Nanobody mutations against a gammaproteobacterial helix-turn-helix protein

The target, a helix-turn-helix domain-containing protein from Gammaproteobacteria, offers a largely helical site where aromatic and aliphatic side chains lie among charged ones. A binder must cover the nonpolar surface without stranding polar groups away from water. All structures and effects described here are computed predictions rather than measurements.

Target sequence: IPADPLVGIHEHPAQPWSLESLAARAGMSRSAFARSFHDTVGCTPGQYLQDWRIALVQRGLRQGRPLKQLADEVGYAGEAALSRAFKAQVGHSPRMWRKSSL

Starting nanobody (VHH): QVQLQESGGGLVQPGGSLRLSCAASGDVLDINLVGWYRQSPGKQRELVATITARGHTNHVYSVKGRFTISRENAKNAWYLQMNSLKPEDTGVYYCHALDLDGRESWGQGTQVTVSS

This is the structural model for those sequences.
Amino acid sequence: IPADPLVGIHEHPAQPWSLESLAARAGMSRSAFARSFHDTVGCTPGQYLQDWRIALVQRGLRQGRPLKQLADEVGYAGEAALSRAFKAQVGHSPRMWRKSSL
Amino acid sequence: QVQLQESGGGLVQPGGSLRLSCAASGDVLDINLVGWYRQSPGKQRELVATITARGHTNHVYSVKGRFTISRENAKNAWYLQMNSLKPEDTGVYYCHALDLDGRESWGQGTQVTVSS
């Protein structure tokens, strides 16, 4: 069961990864990749990517980095899009989360 | 950088139980995926179980229902509860972490021996 699909993702957080592009990078069919990923990680590739990007933003917020810059680095269309996704997953806006984490 | 240290291995009879622990130090907030792997003599290291930072877990078929991976957030520690142990579970068990930047860390390993 390959772990290689995860390495490329982490090097390119802003890439518009899809099931198709991840499978192609791994040299696998879509179905084989999705099965292998779930059997290794316990969630879908899409869920993993979303969780990982939000975690990168949380790290950047702890470092005091501006939300605009973080949105660009992890592939969100802008600050507003990142803020919506962040609040949906984390339960708080990025601003409120940073305030409560300091 | 993340450093990992396993503990909890030992000699146990078939049907017995062990709980392995993996303690992390260093940049522990950067850990994104933790796994337990094992290596039997003469075989390749194989995945046993994984847990994501959000708590999604997976267990390989051969250990489902017998082994459980878990995390204790307050201690930056992960566990592998191993029940109903069989001789084929014998091997060196390794903790593995993948961080947010794609860097991997491995512990030194802990020996599990299930005597027949």

Numbering is sequential along each chain, not by an antibody scheme. Mutations are all in the binder, and each mutant is built on and compared with the current lead, the best design so far.

(1) Applied to the starting design, Asn32Phe + Thr57Ser is predicted to favor binding. In CDR1, Asn32 hydrogen-bonds to target Tyr48, whereas Phe32 packs against target Tyr48, Asp51, Trp52 and Ala55. CDR2 position 57 stays peripheral. Elsewhere, binder Leu100 trades a backbone hydrogen bond to target Trp52 for packing. Covering the aromatic patch plausibly explains the gain, although neither mutation is tested alone. Both are carried forward.

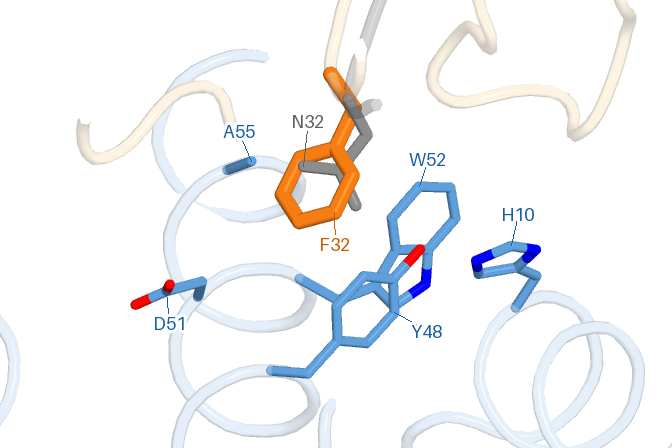
Asn32Phe beside target Tyr48, Asp51, Trp52 and Ala55, with the old side chain gray, the new one orange and target residues blue. Throughout, dashed lines are the polar contacts of just the one model drawn; the text counts only contacts that most of the models share.

(2) The Phe32His + Arg54Lys mutant is predicted to bind far worse. His32 retains most of the ring's contacts but loses target Ala55. In CDR2, Lys54 keeps target Asp51 and a hydrogen bond to the Gln89 backbone, but no longer packs on Gln89. The smaller, more polar imidazole may suit the patch poorly, though these modest changes do not fully explain the drop.

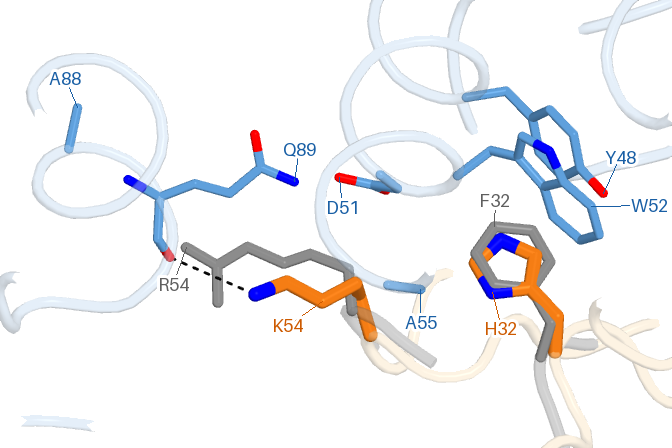
Phe32His and Arg54Lys with target Tyr48, Asp51, Trp52, Ala55 and Gln89.

(3) Predicted binding with Leu29Phe + Asp30Asn worsens. In CDR1, Leu29 packs against target Arg62, which Phe29 only grazes. Asp30, by now only loosely in contact, gives way to an asparagine that hydrogen-bonds to target Arg59. That bond may not offset the lost packing and the removal of negative charge near the arginines.

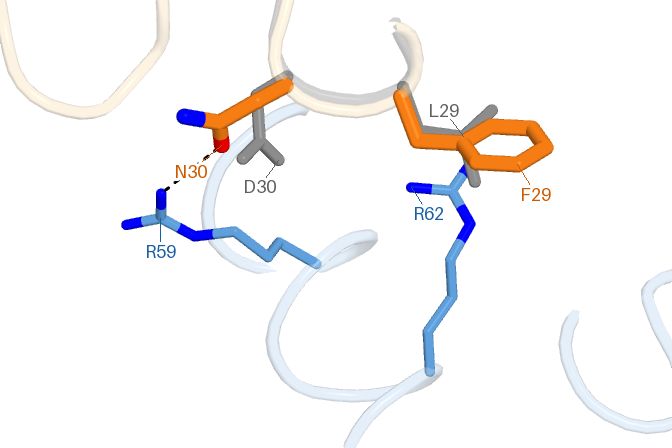
Leu29Phe and Asp30Asn with target Arg59 and Arg62.

(4) In this model, Asp30Ser + Asp99Glu appears to leave the binder far worse at binding. No reliable pose emerges. In the lead, Asp30 only brushes target Arg59 and Arg62, and Asp99 of CDR3 only brushes target Trp52, so direct contacts do not explain the loss.

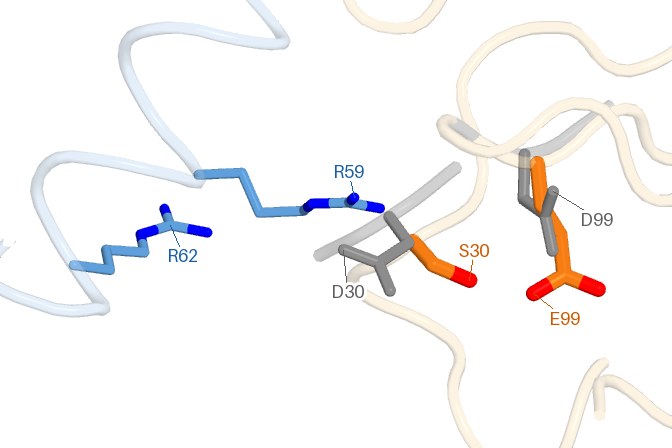
Asp30Ser and Asp99Glu, with target Arg59 and Arg62.

(5) Applied to the current lead, His56Tyr + Gly102Ser is predicted to be binding-neutral. In CDR2, Tyr56 preserves the histidine's packing on target Cys43 and Gln47 but lacks its hydrogen bond to Asp51. Ser102 in CDR3 merely skims target His10 and Trp52. Either ring seems acceptable at position 56, and the lead is unchanged.

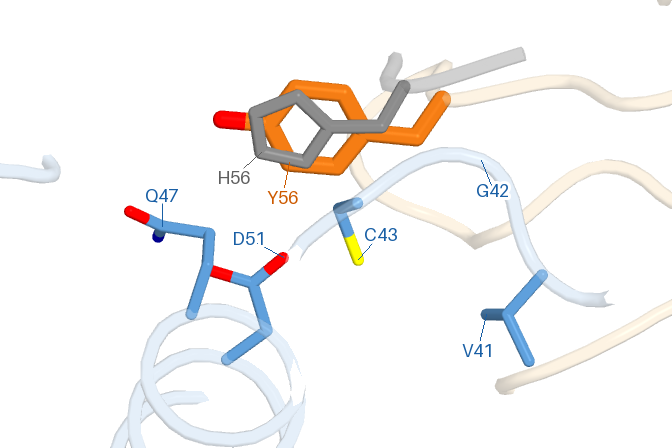
His56Tyr with target Cys43, Gln47 and Asp51.

(6) The Arg54Asn + Asn58Met mutant is expected to bind about as well as the lead. Asn54 still packs on target Asp51 and Gln89, without the hydrogen bond to the latter. In CDR2, Met58 keeps target Asp39 and Gly42 but loses Thr40 and the bond to the Asp39 backbone. A new hydrogen bond from binder Thr52 to target Asp51 may compensate. Neither mutation is kept.

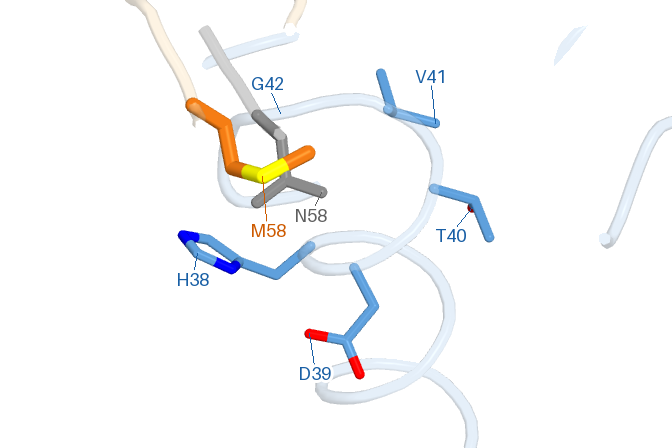
Asn58Met beside target Asp39, Thr40 and Gly42.

(7) Modelled binding with Phe32Arg + Leu100Ile worsens. Arg32 reaches target Trp52 and Ala55 but leaves Tyr48 and Asp51. In CDR3, Ile100 keeps the leucine's packing and adds backbone hydrogen bonds to target His10 and Trp52, while binder Leu98 moves from target His10 to Leu6. Placing a flexible, charged chain on the aromatic patch is a plausible cost.

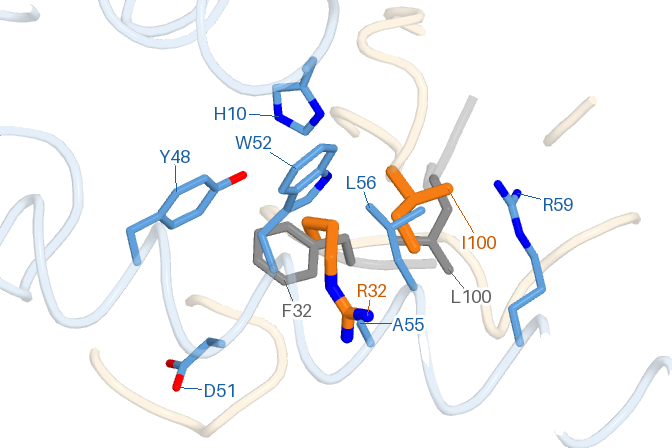
Phe32Arg and Leu100Ile with target His10, Tyr48, Trp52, Ala55, Leu56 and Arg59.

(8) In this model, Leu100Val + Asp101Phe appears to weaken binding greatly. The shorter Val100 no longer reaches target Leu56, although its backbone hydrogen-bonds to Arg59. Phe101 replaces the CDR3 salt bridge to target Arg59 with packing alone. Both the thinner hydrophobic contact and the lost charge pair could contribute.

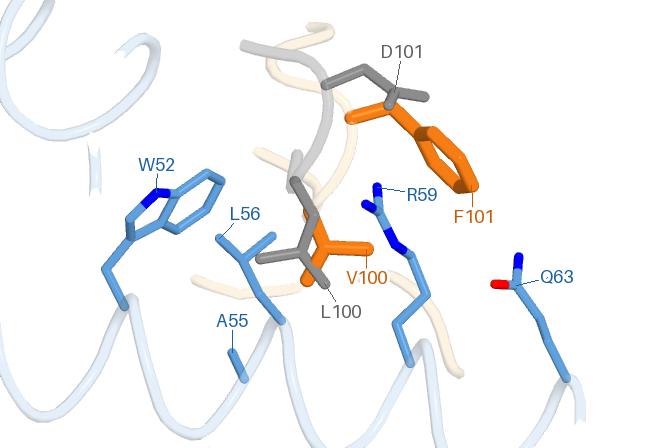
Leu100Val and Asp101Phe with target Trp52, Ala55, Leu56 and Arg59.

(9) Applied to the current lead, Arg54Gly + Arg103Glu is computed to be binding-neutral. Gly54 gives up nearly all contact with target Asp51 and Gln89, and binder Thr52 again hydrogen-bonds to Asp51. CDR3 position 103 has no persistent contact with either charge. The arginine at position 54 thus seems dispensable, but the lead stands.

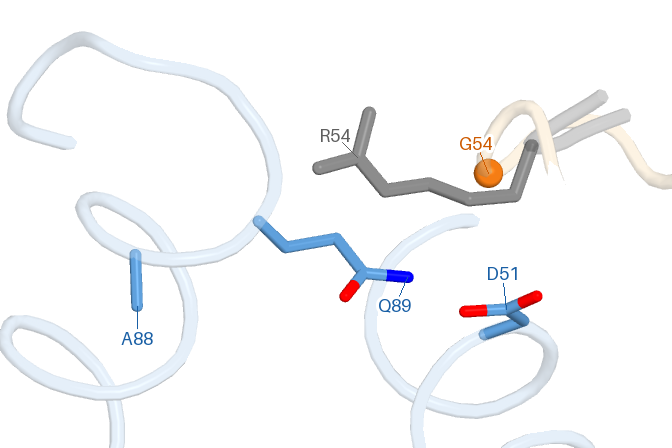
Arg54Gly with target Asp51, Ala88 and Gln89.

(10) The Arg54Tyr + Leu100Ile mutant is predicted to bind worse. Tyr54 extends its packing to target Ile54, Ala55 and Gln58, hydrogen-bonding to Gln58 and the Ala55 backbone. However, Ile100 loses target Ala55 and Leu56, binder Leu98 loses target His10, and binder His56 loses target Cys43. The added contacts may come at the expense of more valuable ones, particularly in CDR3.

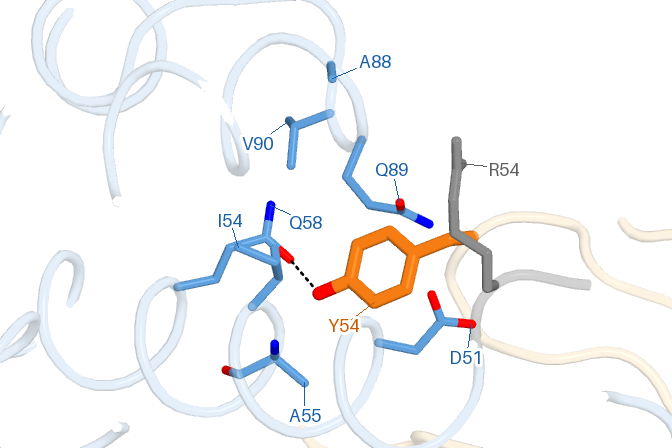
Arg54Tyr with target Asp51, Ile54, Ala55, Gln58 and Gln89.

(11) Predicted binding with Phe32Asp + Leu33Phe + Ser57Gly worsens sharply. The model cannot place this mutant with confidence. Binder Leu33 and Ser57 are marginal contacts in the lead, whereas Phe32 is central. A carboxylate on the aromatic patch, near target Asp51, should be unfavorable, though the other mutations may share responsibility.

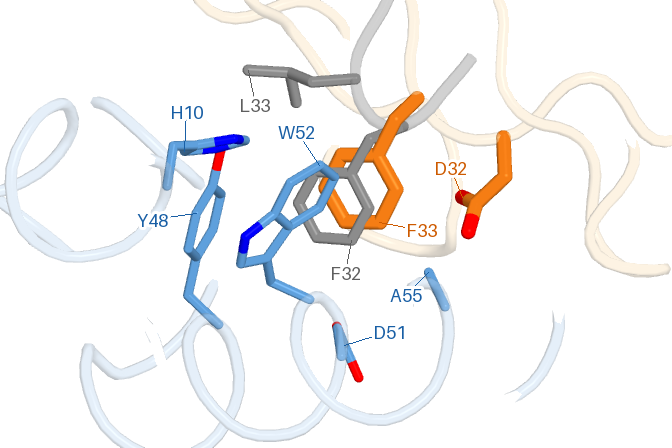
Phe32Asp and Leu33Phe with target Tyr48, Asp51, Trp52 and Ala55.

(12) In this model, Thr52Gln + Ser57Thr appears to leave the binder better at binding. Thr52 lightly touches target Val41 and Asp51, and the longer Gln52 also brushes Cys43 and Tyr48. The restored Thr57 makes no lasting contact. Binder Arg54 gains a salt bridge to target Asp51, and binder Asn58 gains packing on target Val41, suggesting that CDR2 seats better overall. Both mutations enter the lead.

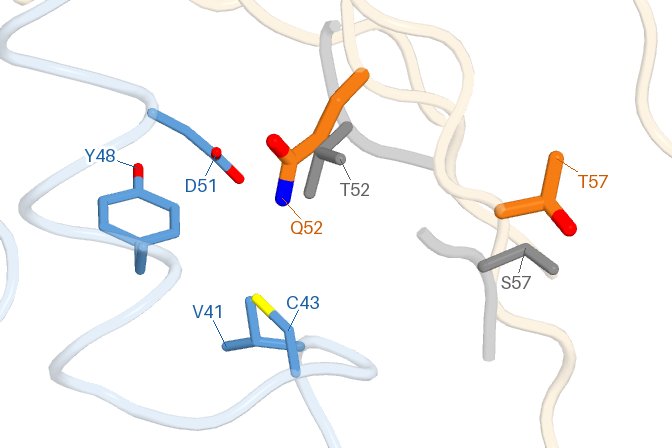
Thr52Gln and Ser57Thr with target Val41, Cys43, Tyr48 and Asp51.

(13) Applied to the current lead, Phe32Tyr + Thr50Ile + Asp99Gln is predicted to disfavor binding. Tyr32 loses target Tyr48 and Asp51, Ile50 in CDR2 gains packing on target Val41 and Tyr48, and Gln99 remains peripheral. The pose shifts, bringing binder framework Tyr37 onto target Ala3 and Leu6, while binder Leu29 loses target Arg62. The added hydroxyl or the bulkier isoleucine may displace the binder.

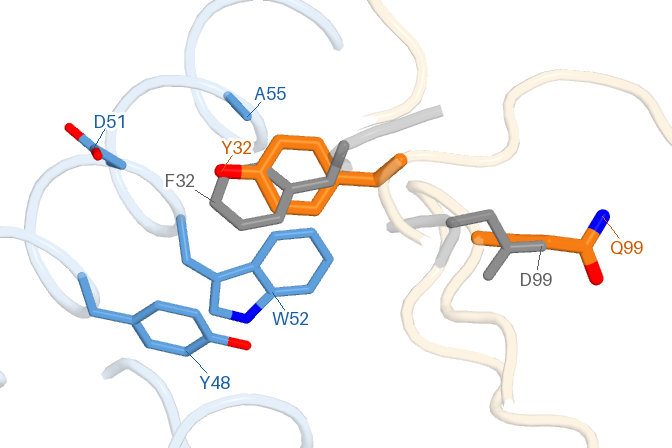
Phe32Tyr and Asp99Gln, with target Tyr48, Asp51, Trp52 and Ala55.

(14) The Arg54Glu + Leu98Asn + Leu100Tyr mutant is predicted to bind far worse. Its pose is uncertain, so explanations rest on the lead's contacts. Glu54 would face target Asp51 with like charge, Asn98 would remove nonpolar packing on target His10, and Tyr100 may be too large for the surface between target Trp52 and Arg59.

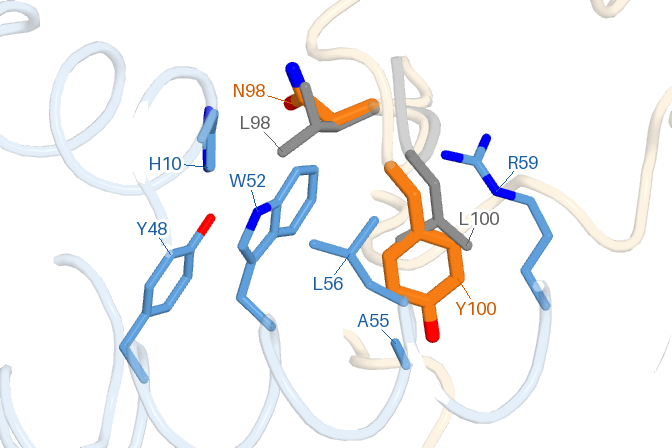
Leu98Asn and Leu100Tyr, laid onto the earlier design's pose, with target His10, Trp52, Ala55, Leu56 and Arg59.

(15) Computed binding with Asp30Glu + Phe32Leu worsens greatly. No dependable pose is found. Glu30 conserves the charge near target Arg59 and Arg62, and Leu32 remains hydrophobic but lacks a ring. Hydrophobicity alone may be insufficient at position 32, although every mutant altering Asp30 also fares worse.

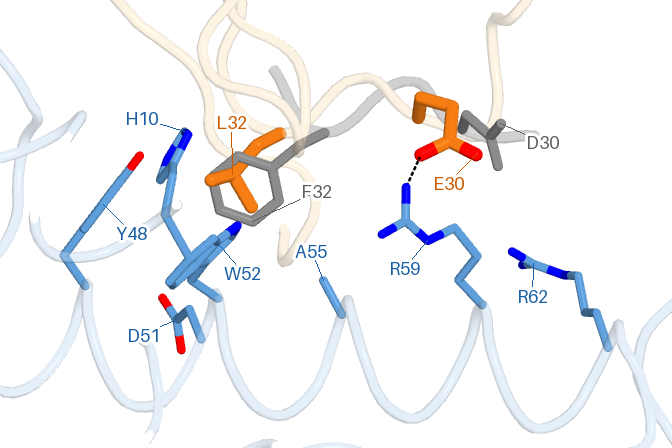
Asp30Glu and Phe32Leu with target Tyr48, Trp52, Arg59 and Arg62.

(16) In this model, Arg54Gly + His56Tyr + Leu98Phe appears to improve binding. Gly54 replaces the salt bridge to target Asp51 with a backbone hydrogen bond. Tyr56 packs on target Cys43 and Gln47, where His56 now only grazes Cys43. Phe98 keeps target His10 and adds Trp52. Binder Gln52 also gains packing on target Tyr48 and a hydrogen bond to Asp51. Arg54Gly and His56Tyr each appeared in a neutral mutant, so the gain may reflect Phe98 or cooperation with Gln52. All three are retained.

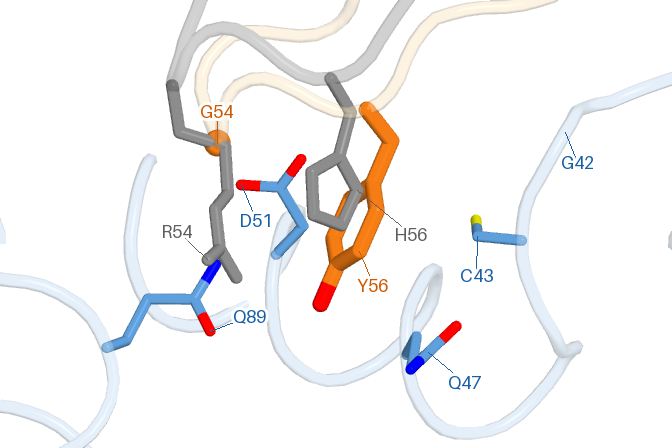
Arg54Gly and His56Tyr with target Cys43, Gln47, Asp51 and Gln89.

Mutant 16 is the best design overall, carrying Asn32Phe + Thr52Gln + Arg54Gly + His56Tyr + Leu98Phe. It is predicted to bind far better than the start, with a confidently modelled interface.

Final sequence: QVQLQESGGGLVQPGGSLRLSCAASGDVLDIFLVGWYRQSPGKQRELVATIQAGGYTNHVYSVKGRFTISRENAKNAWYLQMNSLKPEDTGVYYCHAFDLDGRESWGQGTQVTVSS

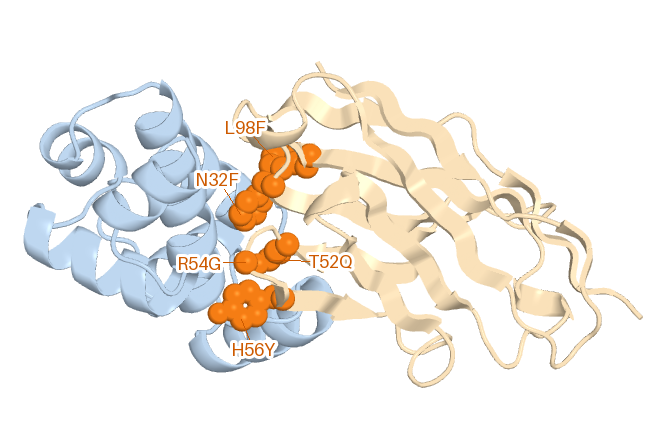
The final complex, with the target pale blue, the binder pale orange and side chains that differ from the start as orange spheres.

The predictions favor nonpolar coverage of the target helix spanning Tyr48 to Arg59. Binder Phe32 lies over target Tyr48, Asp51, Trp52 and Ala55, binder Phe98 meets target His10 and Trp52, and binder Leu100 reaches target Ala55 and Leu56. Every mutant replacing Phe32 or Leu100 fares worse, even with similar side chains, although each carries other mutations too.

Around this core, the predictions favor matched polar partners: binder Gln52 and the Gly54 backbone for target Asp51, binder Asp101 for target Arg59, and binder Asn58 for the target backbone near Thr40. Binder Leu29 against target Arg62 and a ring at binder position 56 against target Cys43 and Gln47 complete the interface. Position 54 needs no long side chain. The results argue against charged or polar replacements in the core, acidic groups facing target Asp51, loss of binder Asp30 or Asp101, and bulk that gains peripheral contacts at the expense of central ones.